Student: The target is a Clostridium protein containing a Phage-Barnase-EndoU-ColicinE5/D-RelE like nuclease 3 domain. Its sequence is: MSKNLNSYYWVGKISSNMGRIVNFNYTGVVYMSSGVMRHILKKHRSQLSKKNLHDPIGCIKRVIKNPDYIGTHPDKQGTSMEFVKCIHDNHILVAVDVDKEDGYIYISSMYPITDAKLESRICSGRFKKAIIR

The starting design, a 72-residue minibinder, is: MTALELLAEVNRGIRRLDRSPEARRLVARLRRRVAAVRRAPSGSAEQARLFRRARRALGLVEAVLRGPADDQ

Co-folded model of the target and the binder:
Amino acid sequence: MSKNLNSYYWVGKISSNMGRIVNFNYTGVVYMSSGVMRHILKKHRSQLSKKNLHDPIGCIKRVIKNPDYIGTHPDKQGTSMEFVKCIHDNHILVAVDVDKEDGYIYISSMYPITDAKLESRICSGRFKKAIIR
Amino acid sequence: MTALELLAEVNRGIRRLDRSPEARRLVARLRRRVAAVRRAPSGSAEQARLFRRARRALGLVEAVLRGPADDQ
């Protein structure tokens, strides 16, 4: 079997309105690589529901399209966003980063967060309610 | 994949992607990456790094060409 190359998937889009909530400096299409997908499944398979494991791209798309909360990692201001949505009784966090050289936006991680961690980040102001439109 | 093969992929894709601003941006970047690969010393570590960047650029062009991951 030939060696697989990374494939890329268009999984969402970030508008300036959405990015402004957390001072994210980029707009445009969000890409998922097959390599990142393999990493997510390898690292987080036991933490995700069977429904989310069955359609991880669909899960990511739903989280980015209509998140409950949006944030940014304090060490990555302007070049990272975090999206959180409750799907199938899990609070799913999807993280996106920017390749600074190319300016393309990509999925860097996806995993469930605990209720305690979610509440802590809301209380600290790291996560803000996603009031879009 | 060789630099010549990457150039062939770019030429095939340009006509189909002229009408999309995102696609035009990605193709322009891909063309610059391919040119950089061709200018780098043959067989060098720098050329290998540039080739990897060019492959990513091609993958992003292909993703835009396919459109959103599902047909929704």

What is the site like?

Tutor: It lies mostly on strands and loops, with aromatic target residues Tyr8, Trp10, Tyr31 and Tyr104 beside acidic Asp99, Glu101 and Asp102. All structures and binding effects here are computed, and none is tested experimentally.

Student: Each step edits the best binder so far, the parent sequence. What does Leu60Ala/Arg66Gln/Gly67Gln do?

Tutor: Leu60, in the binder's third helix, rests against target Tyr8, Tyr31 and Tyr104. Arg66 hydrogen-bonds to Tyr8's backbone, and Gly67 grazes Trp10. Predicted affinity decreases sharply, and no reliable complex emerges. Alanine may leave the tyrosines uncovered, though the other edits could contribute.

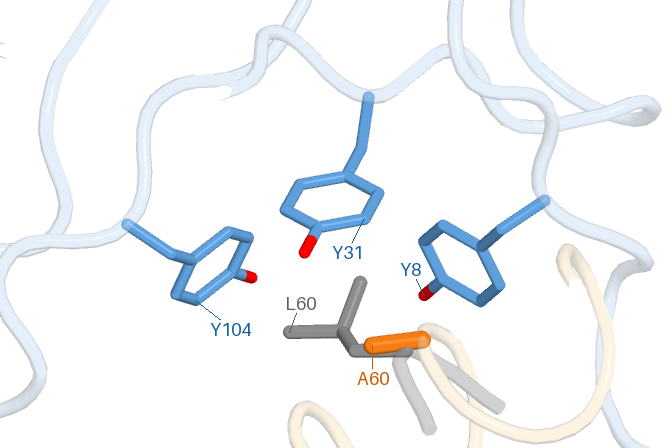
Leu60Ala by target Tyr8, Tyr31 and Tyr104, with the old side chain gray, the new orange and target residues blue. The close-ups each come from a single predicted structure, whose polar contacts are dashed; a bond that most other predictions lack is treated as absent in the text.

Student: And Arg29Tyr/Ala63Val?

Tutor: Arg29, in the second helix, hydrogen-bonds to the backbone of target Asp102, while Ala63 nestles against Tyr8 and Tyr31. The calculation strongly disfavors the pair, leaving the binder's placement uncertain. Branched valine may crowd the rings.

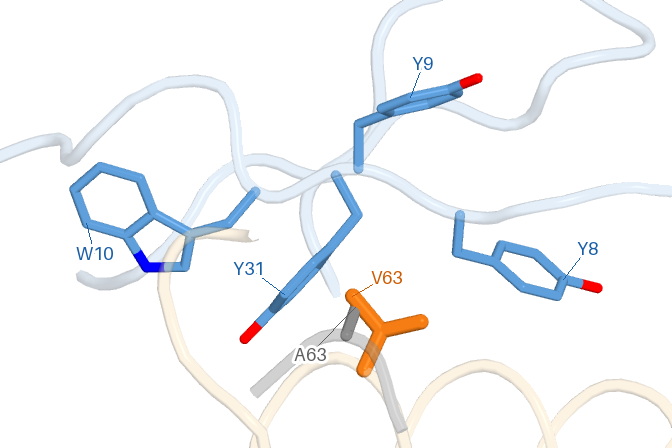
Ala63Val near target Tyr8, Trp10 and Tyr31.

Student: What about Leu60Ile/Asp70Glu?

Tutor: Leu60 covers the target's tyrosines, and Asp70, in the tail, brushes target Lys61. Predicted binding is weaker. Isoleucine meets the same rings and Glu70 skims Ile57 and Lys61, but binder Glu22 loses target Val29 and Tyr31. Different branching may shift the helices.

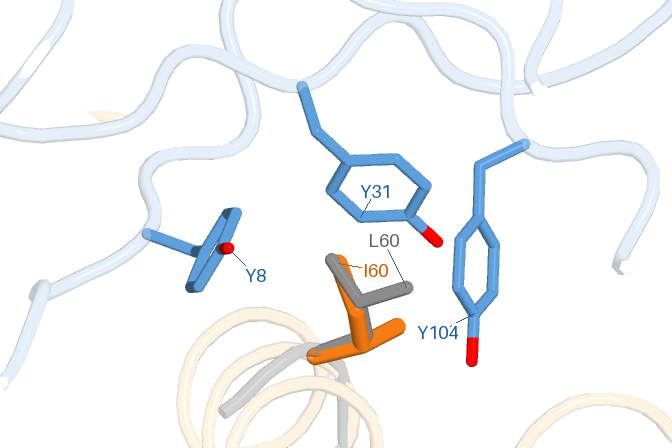
Leu60Ile among target Tyr8, Tyr31 and Tyr104.

Student: How does Ala63Thr/Arg66Ile/Asp70Gly fare?

Tutor: Ala63 and Arg66 both contact target Tyr8, while Asp70 hardly reaches Lys61. This is computed to be very unfavorable, with no dependable pose. Isoleucine cannot supply arginine's side-chain hydrogen bond, and threonine may be too bulky.

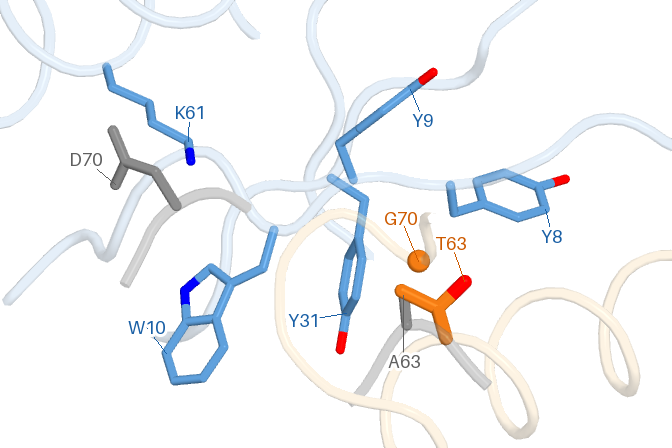
Ala63Thr/Asp70Gly with target Tyr8, Tyr31 and Lys61.

Student: Consider Arg56Phe/Ala63Phe/Val64Leu.

Tutor: Arg56 lies against target Tyr8 and Tyr104 and forms a salt bridge with Asp99. Ala63 meets Tyr8 and Tyr31, and Val64 skims Trp10 and Tyr31. The edits are expected to reduce affinity greatly, and the docking becomes unclear. Added rings probably cannot replace the charge pairing.

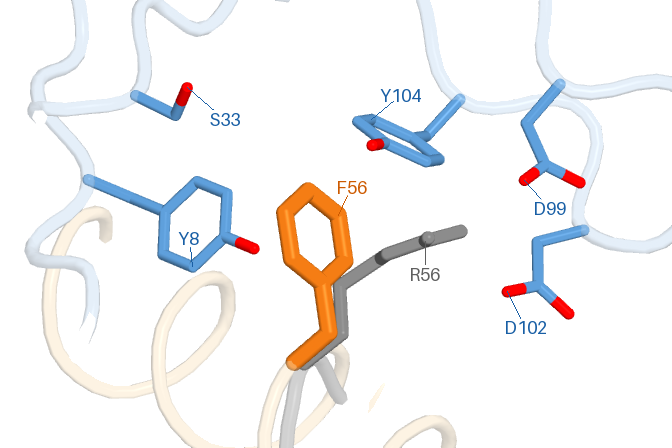
Arg56Phe, overlaid on the parent's pose, near target Tyr8, Asp99 and Tyr104.

Student: And Arg56Lys/Leu60Thr?

Tutor: Both original residues lean on target Tyr8 and Tyr104. Predicted binding is much weaker, without a trustworthy arrangement. Lysine keeps the charge but lacks arginine's flat tip, and threonine offers less nonpolar surface; either could matter.

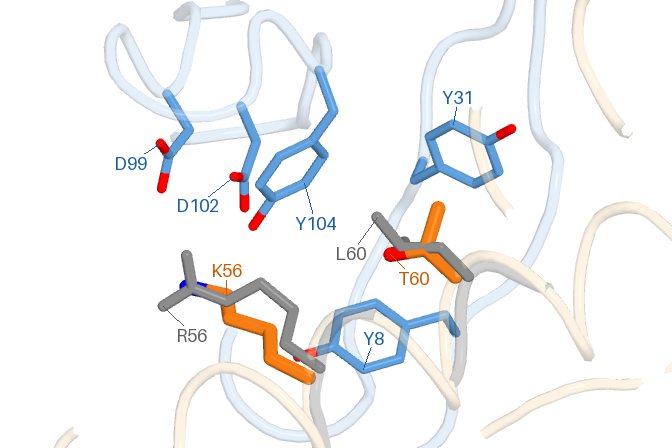
Arg56Lys/Leu60Thr, overlaid on the parent's pose, by target Tyr8, Tyr31, Asp99 and Tyr104.

Student: What happens with Arg55Tyr/Arg56Trp/Val64Ile?

Tutor: Arg55 grazes target Leu5, Arg56 pairs with Asp99, and Val64 lightly touches Trp10 and Tyr31. Predicted affinity decreases steeply, and the model cannot settle on a complex. Losing positive charge beside the acidic patch is a plausible cause.

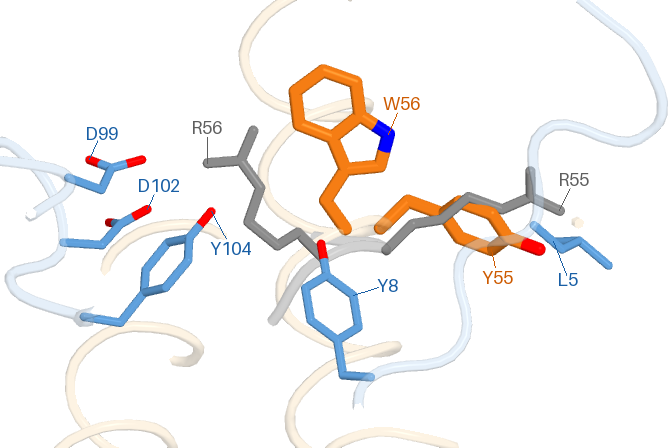
Arg55Tyr/Arg56Trp near target Leu5, Tyr8 and Asp99.

Student: What about Ile14Val/Arg55Asp?

Tutor: Ile14, in the first helix, has no consistent target contact, and Arg55 only brushes target Leu5. Predicted affinity increases, so this becomes the parent sequence. Asp55 settles against Leu5, binder Arg56 gains target Asp102, and Ala63 gains Tyr9. Val14 still makes no consistent contact. The helix may seat more closely, but neither edit can be credited alone.

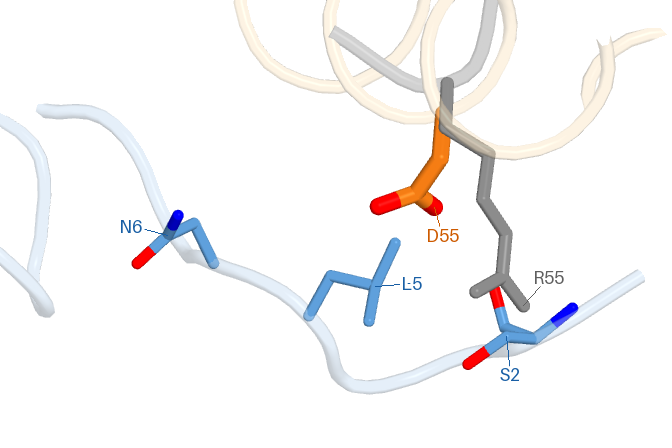
Arg55Asp beside target Ser2, Leu5 and Asn6.

Student: And Arg33Trp/Asp55Asn/Leu60Val?

Tutor: Binder Arg33 forms a salt bridge with target Asp102 and hydrogen-bonds to Glu101's backbone. Asp55 rests on Leu5, and Leu60 on the tyrosines. The combination is heavily disfavored by the calculation, with no credible pose. It probably sacrifices both charge pairing and nonpolar cover.

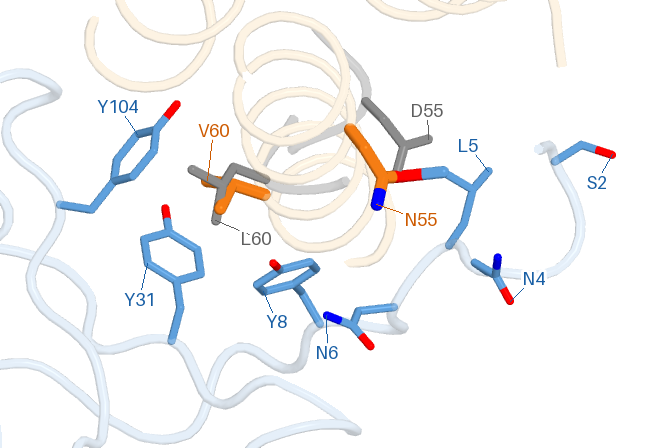
Asp55Asn/Leu60Val with target Leu5, Tyr8, Tyr31 and Tyr104.

Student: How about Arg33Glu/Val64Leu?

Tutor: Arg33 pairs with target Asp102, and Val64 now sits against Trp10. Predicted binding is far weaker. Leu64 keeps that contact, but Glu33 puts negative charge beside Asp102, suggesting repulsion. Binder Arg29 trades its backbone hydrogen bond for a salt bridge there, while Arg56 loses its packing against Asp102.

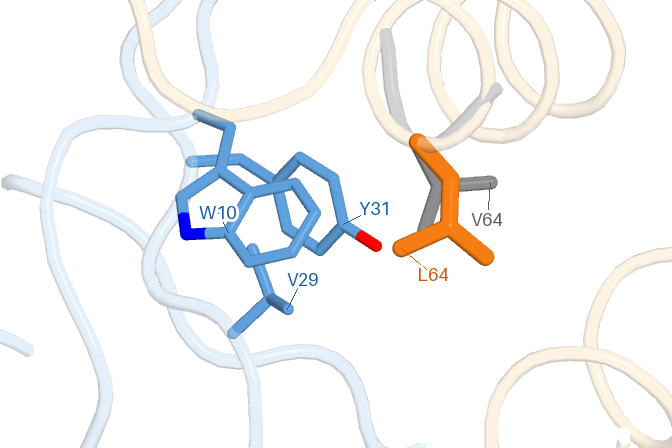
Val64Leu near target Trp10, Val29 and Tyr31.

Student: What does Leu17Gly/Ala23Pro/Gln47Asp do?

Tutor: Leu17 is in a loop, Ala23 in the second helix and Gln47 in the third, none in regular contact with the target. The edits are expected to enhance affinity and join the parent sequence. The binder shifts, with Gly17 skimming target Trp10, Val29 and Tyr31. In its first helix, Asn11 hydrogen-bonds to Asp102, and Val14's backbone to Tyr31. Binder Glu22 and Arg25 lose their contacts with Val29, Tyr31 and Gly103. Glycine's small size and flexibility may permit this approach, although Pro23 and Asp47 could help indirectly.

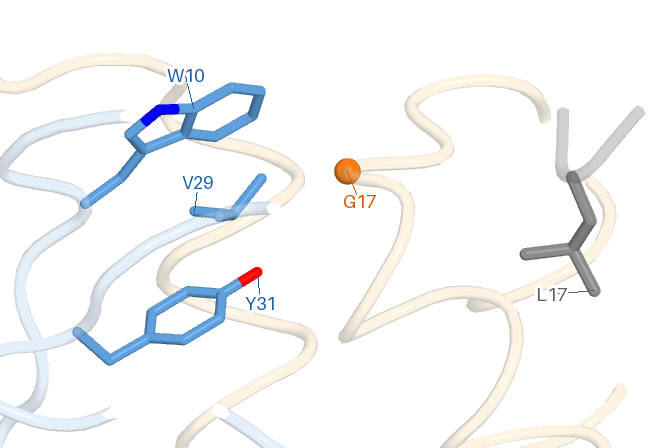
Leu17Gly by target Trp10, Val29 and Tyr31, with the old binder overlaid on the new pose.

Student: Then Gly17Ala/Arg56Phe/Val64Ala?

Tutor: Gly17 lies near target Trp10, and Val64 meets Tyr31. Arg56 now pairs with Asp99, Glu101 and Asp102. The result is computed to be highly unfavorable, with the binding geometry unresolved. Phenylalanine cannot form those salt bridges, a likely contributor.

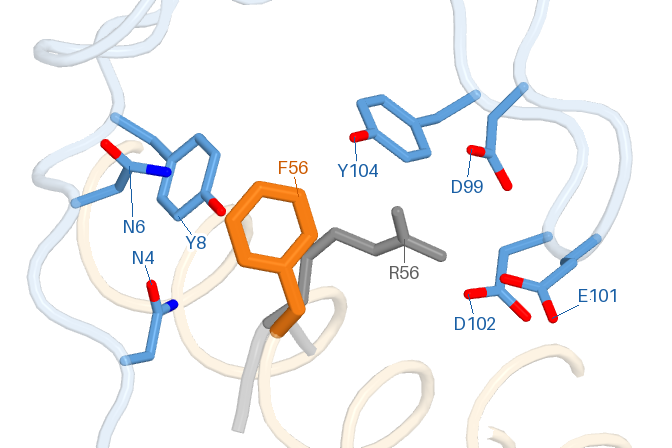
Arg56Phe, overlaid on the parent's pose, near target Asp99, Glu101 and Asp102.

Student: And Gly17Trp/Gly59Ile/Pro68Leu?

Tutor: Gly17 and Gly59 brush target Trp10 and Tyr8 respectively, and Pro68 rests on Trp10. Predicted affinity decreases greatly, leaving no convincing complex. Large side chains may not fit where the glycines sit.

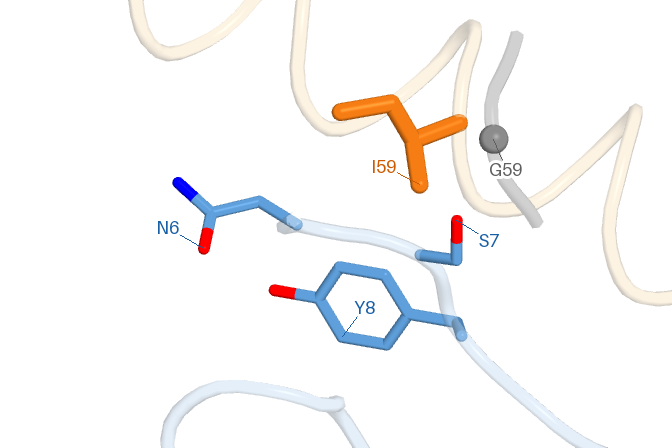
Gly59Ile beside target Asn6, Ser7 and Tyr8.

Student: What about Arg15Gln/Gly17Arg/Leu60Arg?

Tutor: Arg15 makes a backbone-to-backbone hydrogen bond with target Val29, bonds to Asp102's backbone and lies against Gly103 and Tyr104. Gly17 skims Trp10, and Leu60 covers the tyrosines. The calculation strongly disfavors this set. Gln15 only grazes Gly103, and binder Val14 and Arg19 lose Tyr31 and Trp10. Arg17 reaches Trp10 and Val29 but may be repelled by target Lys13. Arg60 still meets the rings, though its charge may suit them poorly.

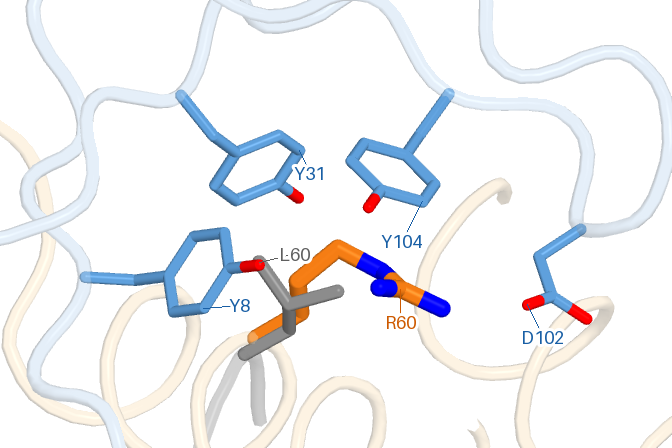
Leu60Arg among target Tyr8, Tyr31 and Tyr104.

Student: And Arg15Met/Asp55Glu/Arg56His?

Tutor: Arg15 spans target Val29, Asp102 and Tyr104, Asp55 now hydrogen-bonds to Ser2, and Arg56 engages the acidic patch. Predicted binding is much weaker. Met15 keeps only the Val29 backbone bond, Glu55 loses Ser2, and His56 merely brushes Tyr8 and Tyr104. The lost polar contacts probably matter.

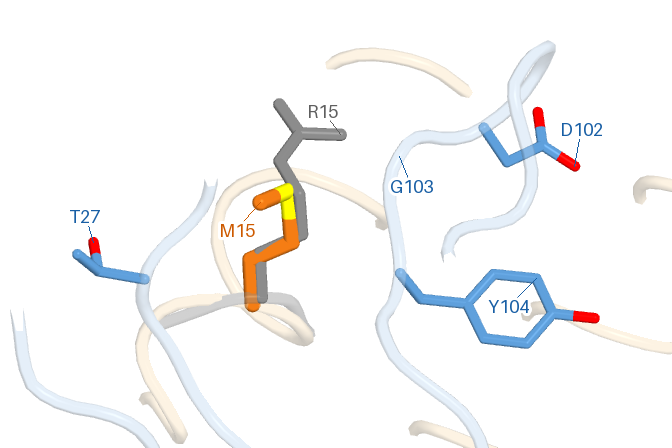
Arg15Met near target Asp102, Gly103 and Tyr104.

Student: How does Arg15Lys/Arg49Thr compare?

Tutor: Arg15 has those same contacts, and Arg49 leans on target Glu101. Predicted affinity is essentially unchanged, so the parent sequence stays. Lys15 loses the Asp102 bond but keeps Val29, Gly103 and Tyr104, while Thr49 barely reaches Glu101. A long, positive side chain seems sufficient at position 15.

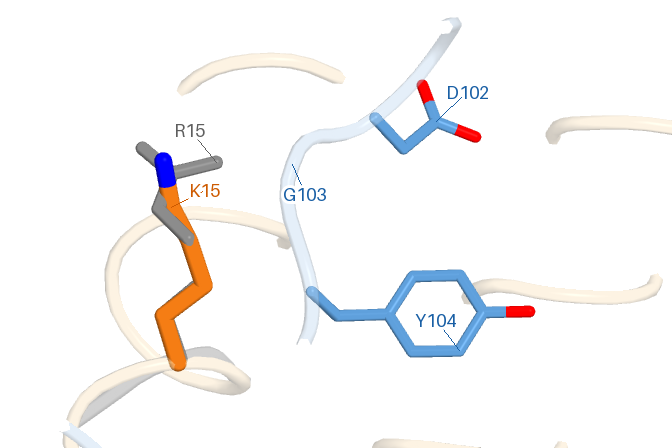
Arg15Lys beside target Asp102, Gly103 and Tyr104.

Student: What about Arg53Ala/Asp55Leu/Asp70Gln?

Tutor: Arg53 lies against target Glu101 and pairs with Asp102, Asp55 bonds to Ser2, and Asp70 grazes Lys61. These edits are expected to reduce affinity substantially, and the pose becomes doubtful. Neither alanine nor leucine can replace those polar interactions, which may explain it.

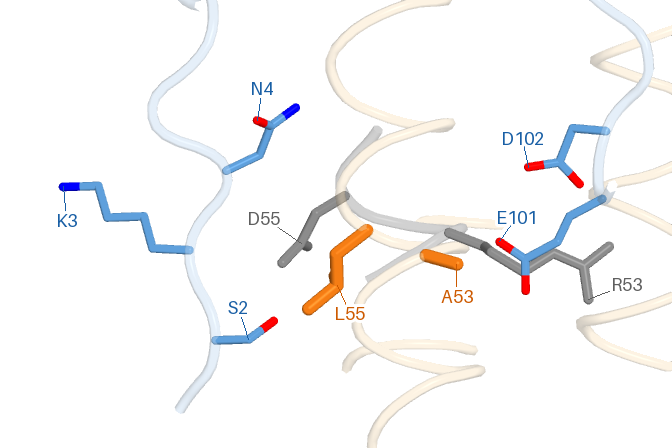
Arg53Ala/Asp55Leu, overlaid on the parent's pose, near target Ser2, Glu101 and Asp102.

Student: And Leu7Ala/Arg19Tyr/Pro68Leu?

Tutor: Leu7 skims target Asp102, while loop residues Arg19 and Pro68 both contact Trp10. Predicted affinity decreases sharply, with no secure placement. Arginine and proline both suit an aromatic face, so replacing them may loosen the hold on Trp10.

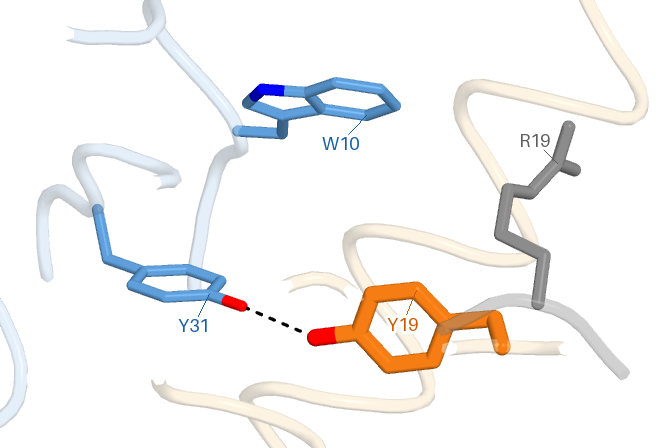
Arg19Tyr near target Trp10 and Tyr31.

Student: What happens with Arg19Ile/Leu60Lys/Gln72Tyr?

Tutor: Arg19 meets target Trp10, Leu60 the tyrosines, and Gln72 only the fringe of Tyr9. This is computed to be very unfavorable, and no reliable complex forms. Burying lysine's charge among the rings could be costly, but the edits' effects cannot be separated.

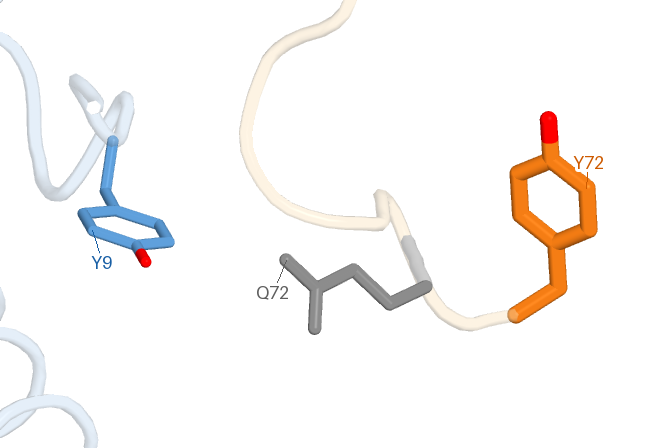
Gln72Tyr, overlaid on the parent's pose, beside target Tyr9.

Student: Which design is best overall?

Tutor: The one carrying Ile14Val/Leu17Gly/Ala23Pro/Gln47Asp/Arg55Asp, with a confidently modeled interface and much stronger predicted binding than the start: MTALELLAEVNRGVRRGDRSPEPRRLVARLRRRVAAVRRAPSGSAEDARLFRRADRALGLVEAVLRGPADDQ

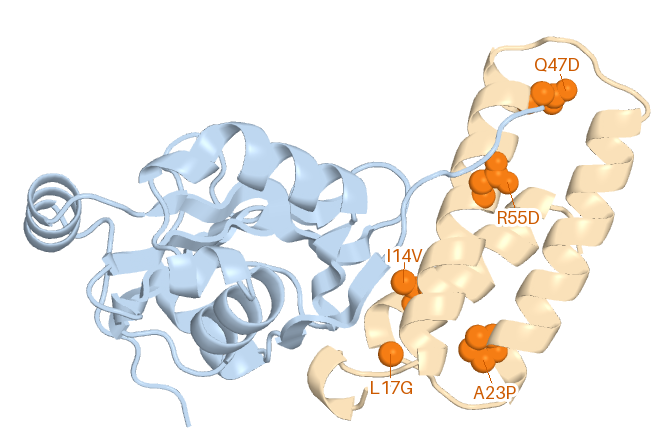
The final complex, with the target pale blue, the binder pale orange and changed side chains as orange spheres.

Student: So what does this target want from a binder?

Tutor: The predictions favor leucine at binder position 60 and small alanine at 63 against the target's tyrosines, with Val14 and Val64 beside Tyr31 and Arg19 and Pro68 on Trp10. They favor arginines at 52, 53 and 56 facing the acidic patch, arginine or lysine at 15, and glycine at 17. Hydrogen bonds complete the interface: binder Asn11 to target Asp102, Asp55 to Ser2, Arg66 to Tyr8's backbone, and the backbones of 15 and 69 to Val29 and Trp10.

The calculations argue against negative charge near target Asp102, added bulk at binder positions 17, 59 or 63, and replacing Arg56 or Leu60. Because every step combines edits, each single-position preference remains an inference.